# Reading a nanobody interface on a Sporosarcina regulator

The target is a sensory transduction regulator from Sporosarcina, possibly just one domain of it.

Target sequence: MINSEIFSKKLMEDDILMERTQDEDGVYFRVRQTLDYGNDVVVAVFFTNSESIVDINIFNIVQINNPAKKAELHSLLNEFNEKFRYIKFIDFDGHVAAQYSYNIEDHFNPQAVINYIGLFLNAAEKVYPALIELKKA

Starting nanobody: DVQLQASGGGSVQAGGSLRLSCVASQNLSSIFRVGWYRQVPGSQRERVALIWPGYIDYAGSVEGRFTISRDNAKNSIYLQMNNLKPEDSAVYYCRAANNGAYWGQGTQVTVSS

Co-folded model of the target and the binder:
């Protein structure tokens, strides 16, 4: 059983509903989550075509398009990345997202992915007020 | 549309215990972020506890005294509150969120000195 199918089976066993999509780059599992501040983020778990790499993403944390704020944003993201283990907060041309990627060894542990999602959603929520304050400034 | 019904509030002396319950009108997927929040009049609502598969978080003011738990078979979320203090007095709300958020109507907790 390939790793994306192992993950799909684990989601079913745990009654965790995520939208599964196959495209030319690999297999995605997505779900929208509403955080405490009323903001919506997208959880995306991606398995590469080789099934050897998994990416765990939190997309849509904030959009900050003003180029004058770029340096301050990057300094703030660096502060977050010092504070939180595993996850990296990244500016994708104004789209602030978070990512953790790793190589899957011989034994894929789908429970670990589920645990990381919970941890990363909480981290995304904790950084949101500072990001919104910067956006509005 | 999910309806949440919170209960178990009441009046207790400082040092006492209460157990709050929140029942959902339908089975909630495990992916729902579920928590307890409290509010005193004139203040912002604060998160007290959150539970998600593989992750539990508490406000620092309640850590070690409060325990959140979830029973998916009963569509229920619980908050066990031990060693209650007067500053824990508030209306307590349960919340469940996935794509959208749902709130219970709240239950009053009053802790006397």
């Amino acid at each position: 059983m390939i790793n994306s199918e192992i993950f799909s089976k684990k989601l079913m066993e745990d009654d965790i509903l995520m939208e599964r999509t196959q495209d030319e780059d690999g297999v995605y599992f997505r779900v929208r989550q509403t955080l405490d501040y009323g903001n919506d983020v997208v959880v995306a778990v991606f398995f590469t075509n080789s099934e050897s790499i998994v990416d765990i993403n939190i997309f849509n944390i904030v959009q900050i398009n003003n180029p004058a704020k770029k340096a301050e944003l990057h300094s703030l993201l660096n502060e977050f990345n010092e504070k939180f283990r595993y996850i990296k907060f990244i500016d994708f041309d104004g789209h602030v997202a978070a990512q953790y990627s790793y190589n899957i060894e011989d034994h894929f542990n789908p429970q670990a992915v589920i645990n990381y999602i919970g941890l990363f959603l909480n981290a995304a929520e904790k950084v949101y007020p500072a990001l919104i304050e910067l956006k509005k400034a | 549309d999910v309806q949440l019904q919170a209960s178990g509030g009441g009046s207790v002396q400082a040092g006492g215990s209460l157990r709050l319950s929140c029942v959902a009108s339908q089975n909630l997927s495990s992916i729902f972020r579920v928590g307890w929040y409290r509010q005193v009049p004139g203040s912002q609502r604060e998160r007290v506890a959150l539970i998600w598969p593989g992750y539990i978080d508490y406000a620092g003011s309640v850590e070690g005294r409060f325990t959140i738990s979830r029973d998916n078979a009963k569509n229920s979320i619980y908050l066990q509150m031990n060693n209650l203090k007067p500053e824990d007095s508030a209306v307590y709300y349960c919340r469940a969120a996935n794509n959208g958020a749902y709130w219970g109507q709240g239950t009053q907790v009053t802790v006397s000195s």

The site spans a loop region around D14 to L17, a strand from V31 to L35 with D36 just beyond it, and a helical face from Q111 to K126. Numbering runs sequentially along each chain, with no antibody scheme, and CDR1, CDR2 and CDR3 are the nanobody's binding loops.

All structures and effects on binding here come from a prediction model, not from laboratory tests. Each design makes changes to the nanobody and is compared with the baseline, the best design so far.

## Around the three binding loops

What does S29T+Y55F+G100L do, with a change in each loop? It comes out behind in the prediction. Originally, S29 hydrogen-bonds to the backbone of target D15, Y55 lies against the target helix, and G100 bonds through its backbone to target T34. The variant has no reliable placement, and no single change can be blamed.

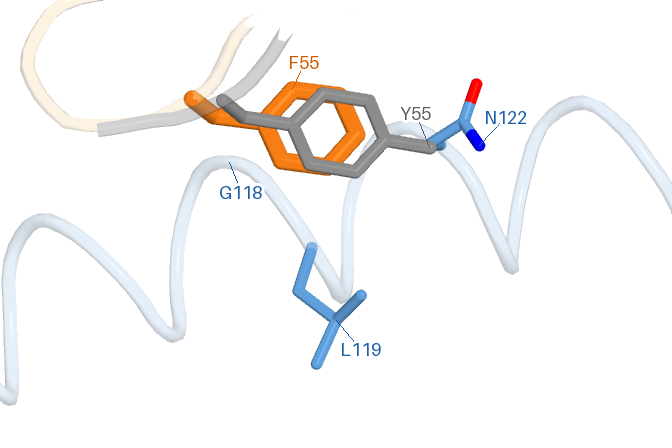
Y55F beside target G118, L119 and N122, with the old side chain gray, the new one orange and target residues blue. Throughout, dashed lines are the polar contacts of just the one model drawn; the discussion ignores those that don't recur across predictions.

How does N27L fare in CDR1? It is inferior by the score, and its position on the target is uncertain. N27 only grazes target D15. A greasy leucine may be a poor neighbor for that acidic side chain.

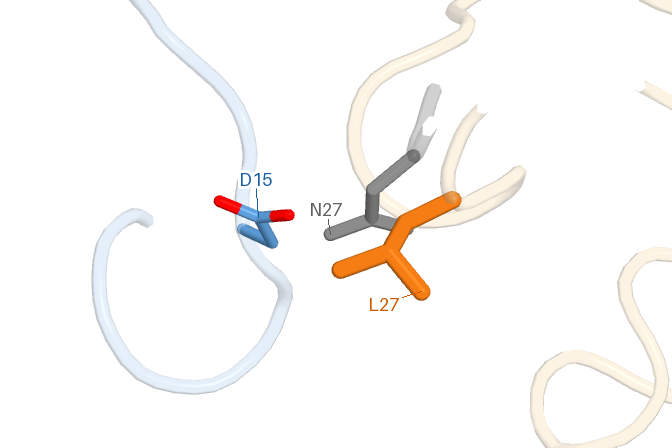
N27L near target D15.

What about I31Y+G54Q+R95I? The prediction puts it behind, without settling on a binding geometry. Binder I31 normally rests on target I16 and V31, while G54 hardly reaches target N115. Isoleucine cannot reproduce the salt bridge from R95 to target D36, though the added bulk at the other positions could also matter.

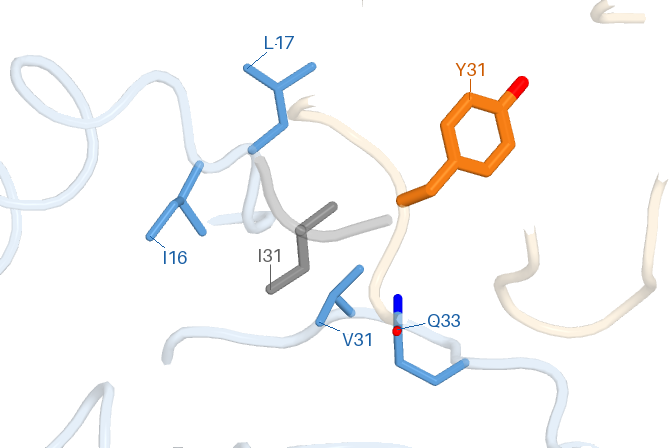
I31Y, overlaid on the earlier pose, with target I16, L17, V31 and Q33.

Does G100V alone make a difference in CDR3? It comes out behind, with no dependable modelled complex. G100 offers a backbone hydrogen bond to target T34. Branched valine may crowd the strand or restrict a backbone shape that glycine allows.

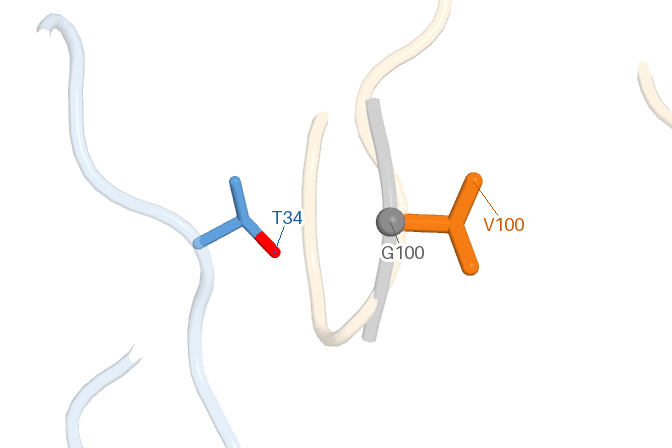
G100V next to target T34.

Where does S30T+G54S+R95A land? It is inferior by the score and cannot be placed with confidence. Binder S30 bonds to the backbones of target D14 and D15, and threonine adds a methyl group there. Serine enlarges position 54, while alanine removes the charge paired with target D36. Their effects cannot be separated.

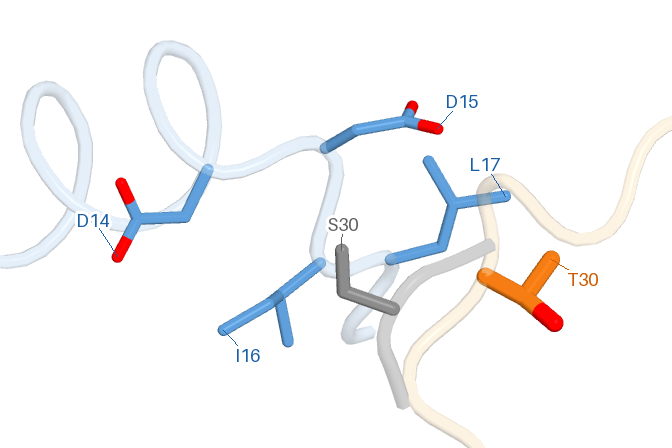
S30T, overlaid on the earlier pose, with target D14, D15, I16 and L17.

And S29A+S30Y+Y55I? This design falls behind in the prediction, its docking unresolved. Both CDR1 serines use their small polar side chains to reach target backbone at D14 and D15. Alanine lacks the hydroxyl and tyrosine holds it much farther out, while isoleucine replaces the flat ring lying on the target helix. Any of these could contribute.

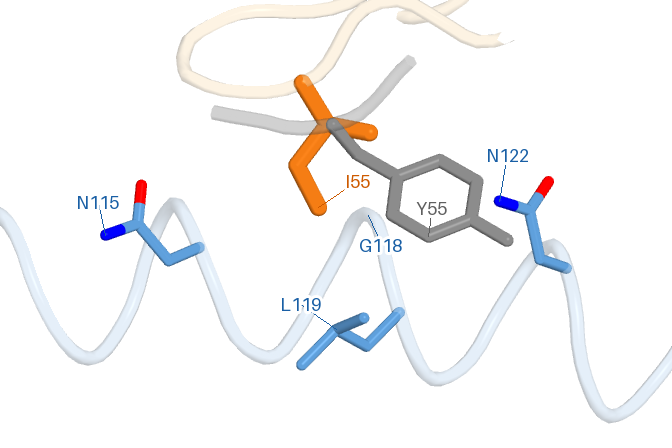
Y55I with target N115, G118, L119 and N122.

## The helical face and its neighboring strand

How does R33I+P53F+N99D compare? It scores as inferior, and no trustworthy arrangement emerges. Binder R33 leans on target L35 and forms a salt bridge with E125, which isoleucine cannot do. P53 skims target I16, I114 and N115, so phenylalanine may lack room. N99 lies against target R32, and a potentially complementary charge there does not carry the combination.

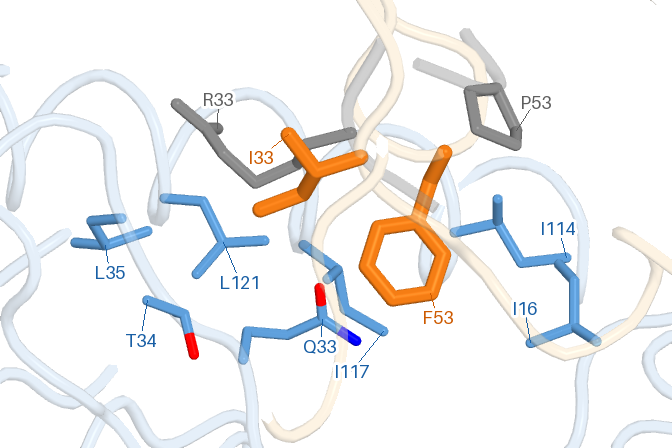
P53F and R33I among target I16, L35, I114, I117 and L121.

What happens with Y55H in CDR2? The prediction places it behind and leaves the complex uncertain. Y55 covers target G118, L119 and N122 and hydrogen-bonds to N122. Histidine's smaller, more polar ring probably suits this partly nonpolar patch less well.

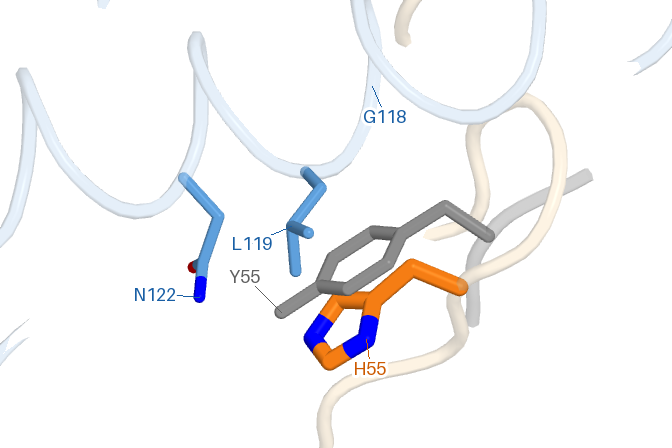
Y55H against target G118, L119 and N122.

What does the nearby W52Q do? It comes out behind, with no convincing fit in the model. W52 spreads over target I117, G118 and L121. Glycine leaves room on a helix for a broad ring, and slim, polar glutamine is unlikely to cover that surface as tryptophan does.

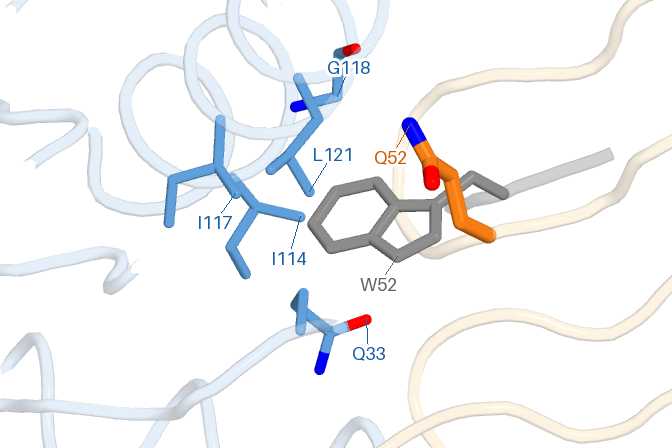
W52Q facing target Q33, I114, I117, G118 and L121.

How does R33K+L50N+Y55E perform? By the score it is inferior, and its orientation is in doubt. Lysine keeps the charge that binder R33 presents to target E125, but changes its reach and shape. L50, only brushing target N122, turns polar, and the ring at 55 becomes an acid. The result cannot tell us whether lysine alone would serve.

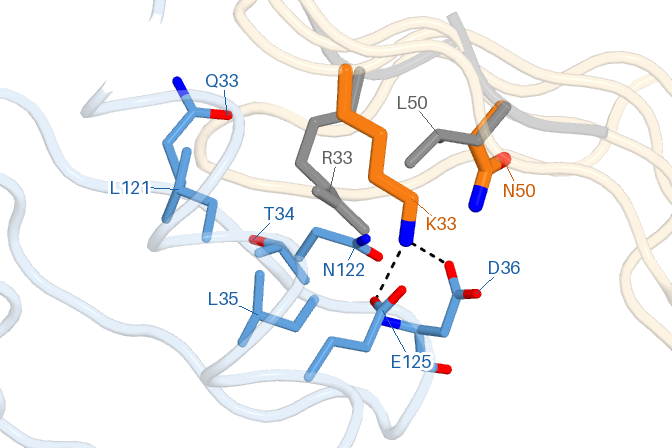
R33K and L50N near target L35, D36, L121, N122 and E125.

What about G54N by itself? It lands behind in the prediction, without a well-defined complex. G54 has only a glancing contact with target N115, so the contacts explain little. The CDR2 turn may need glycine's conformational freedom.

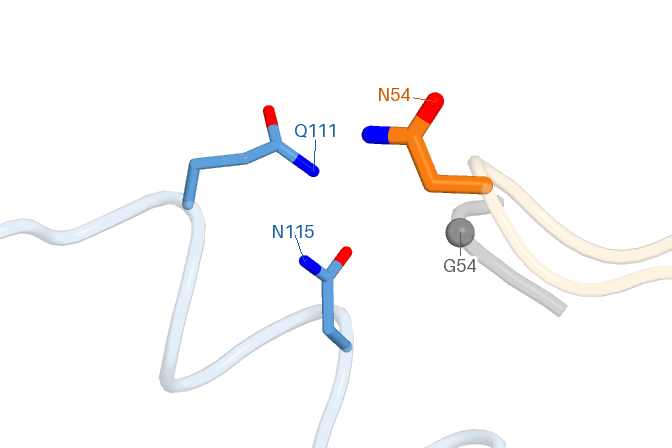
G54N near target Q111 and N115.

Where does G54S+R95Q+N98F stand? It is inferior by the score, and the model cannot place it reliably. Binder N98 hydrogen-bonds to target Q33 and, through its backbone, to T34. Phenylalanine has no polar side chain to offer Q33, and glutamine at 95 has no charge for target D36. Position 54 changes too, so the cause stays open.

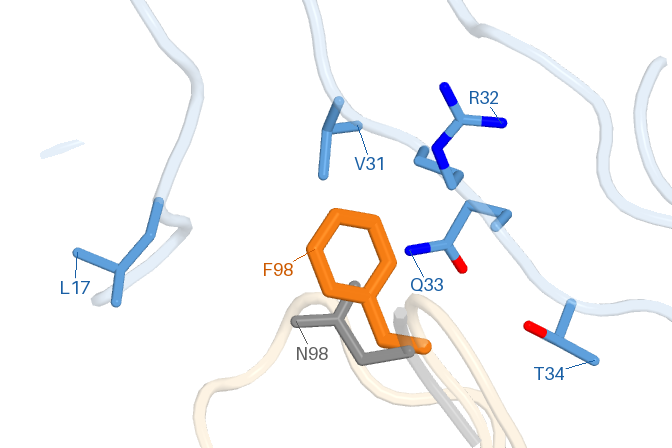
N98F, overlaid on the earlier pose, with target L17, V31, R32, Q33 and T34.

How does S30A+R33F+R95N turn out? It trails in the prediction, its binding mode unclear. The changes remove the hydroxyl that bonds to target D14 and the arginines paired with target E125 and D36. Losing those polar partners is a plausible explanation, though none is tested alone.

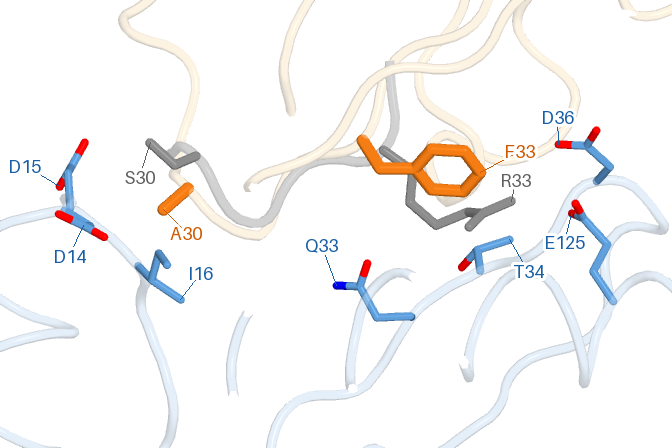
R33F and S30A, overlaid on the earlier pose, with target D14, D15, Q33, D36 and E125.

What does Y55F do on its own? It comes out ahead in the prediction and becomes the baseline. Phenylalanine still covers target G118, L119 and N122, but gives up tyrosine's hydrogen bond to N122. The nonpolar ring seems to be what counts, although the contacts do not show why dropping the hydroxyl helps. The first design's setback therefore probably involves S29T or G100L.

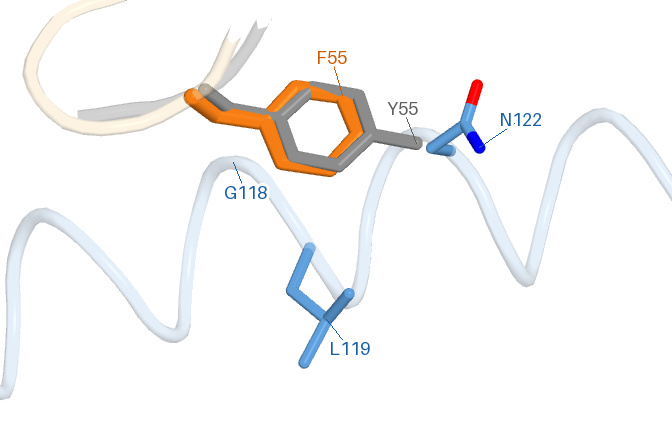
Y55F against target G118, L119 and N122.

## The target loop and the edges of the site

How does N27R+I31T+D57E fare on top of Y55F? It is far superior by the score, and all three changes carry forward. Position 27, previously without a steady contact, now forms a salt bridge with target D15. Binder T31 trades isoleucine's packing on target I16 and V31 for hydrogen bonds, reaching the backbone of L17 with its side chain and Q33 with its own backbone. Where D57 just brushed target N122, the longer E57 hydrogen-bonds to it and pairs with target K126.

Elsewhere, binder S30 settles against target D15, while S29 loses its bond to that residue's backbone and W52 no longer rests on target L121. Better polar pairing plausibly drives the gain, but the credit belongs to the group.

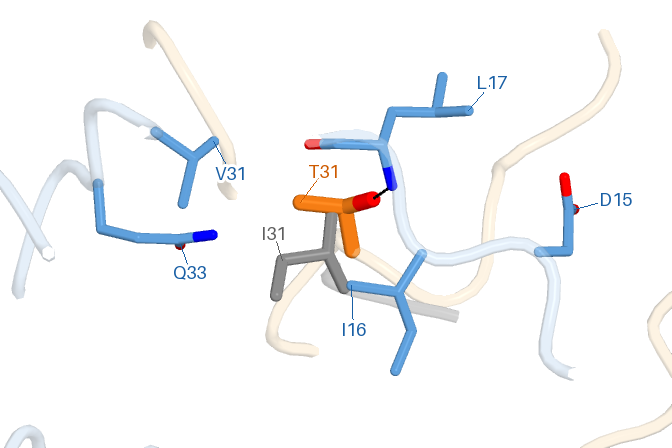
I31T with target D15, I16, L17, V31 and Q33.

What does S29T+S30N+R33L do in CDR1? It comes out far behind in the prediction and is not kept. Position 29 shifts from target L17 to D15. N30 keeps the backbone bond to target D15 but loses the packing there and the bond to D14. L33 gives up both the contact with target L35 and the salt bridge to E125. Farther off, binder R47 stops packing on target D36, and N98 loses a backbone bond to target T34. The disturbance appears to spread beyond CDR1.

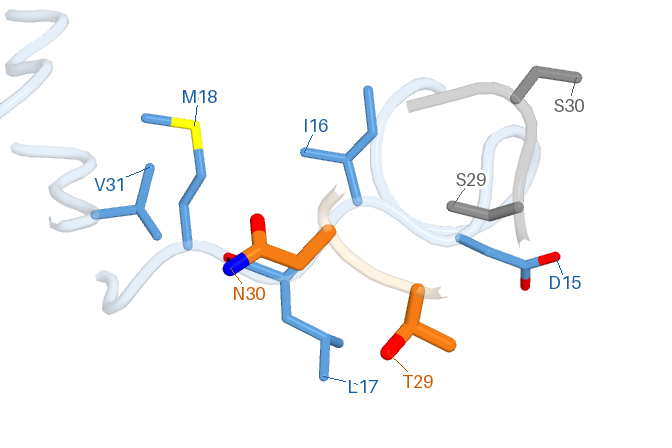
S30N and S29T, with the old binder overlaid on the new pose, near target D15, I16 and L17.

And L28A, in the same loop? It is inferior by the score, so leucine stays. Either side chain only grazes target D15, yet with alanine, binder S30 no longer packs against that residue. Leucine may help hold CDR1 in shape.

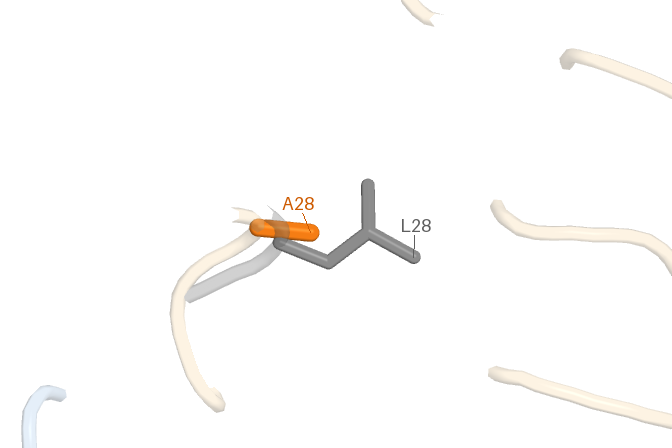
L28A, with no target residue close enough to be drawn.

## What this target asks of a binder

The best design is N27R+I31T+Y55F+D57E. It comes out far ahead of the start in the prediction, with a confidently modelled interface.

Final nanobody: DVQLQASGGGSVQAGGSLRLSCVASQRLSSTFRVGWYRQVPGSQRERVALIWPGFIEYAGSVEGRFTISRDNAKNSIYLQMNNLKPEDSAVYYCRAANNGAYWGQGTQVTVSS

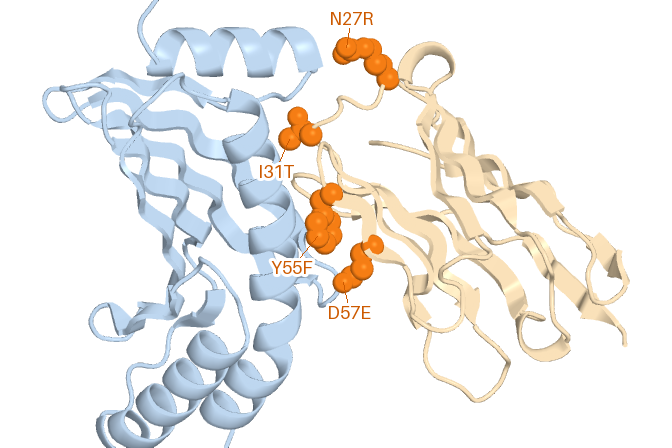
The final complex, with the target pale blue, the binder pale orange and the changed side chains as orange spheres.

On the target helix, the predictions favor broad, largely nonpolar rings: binder W52 over I114, I117 and G118, and F55 over G118, L119 and N122. Around them, they favor matched charges, with binder R27 facing target D15, R33 facing E125, R95 facing D36, framework R47 reaching both D36 and E125, and E57 facing K126.

Along the target's loop and strand, the favored design uses small polar residues, S30, T31 and N98, to make hydrogen bonds, many of them to backbone. Support for these residues and for the charge pairs comes from modelled contacts and combined changes, so their individual worth is uncertain.

The single changes give the clearest warnings. The predictions disfavor glutamine at 52, histidine at 55, leucine at 27, trimming L28 to alanine, and putting asparagine or valine in place of G54 or G100, respectively. Even residues that scarcely meet the target may shape the loops that do.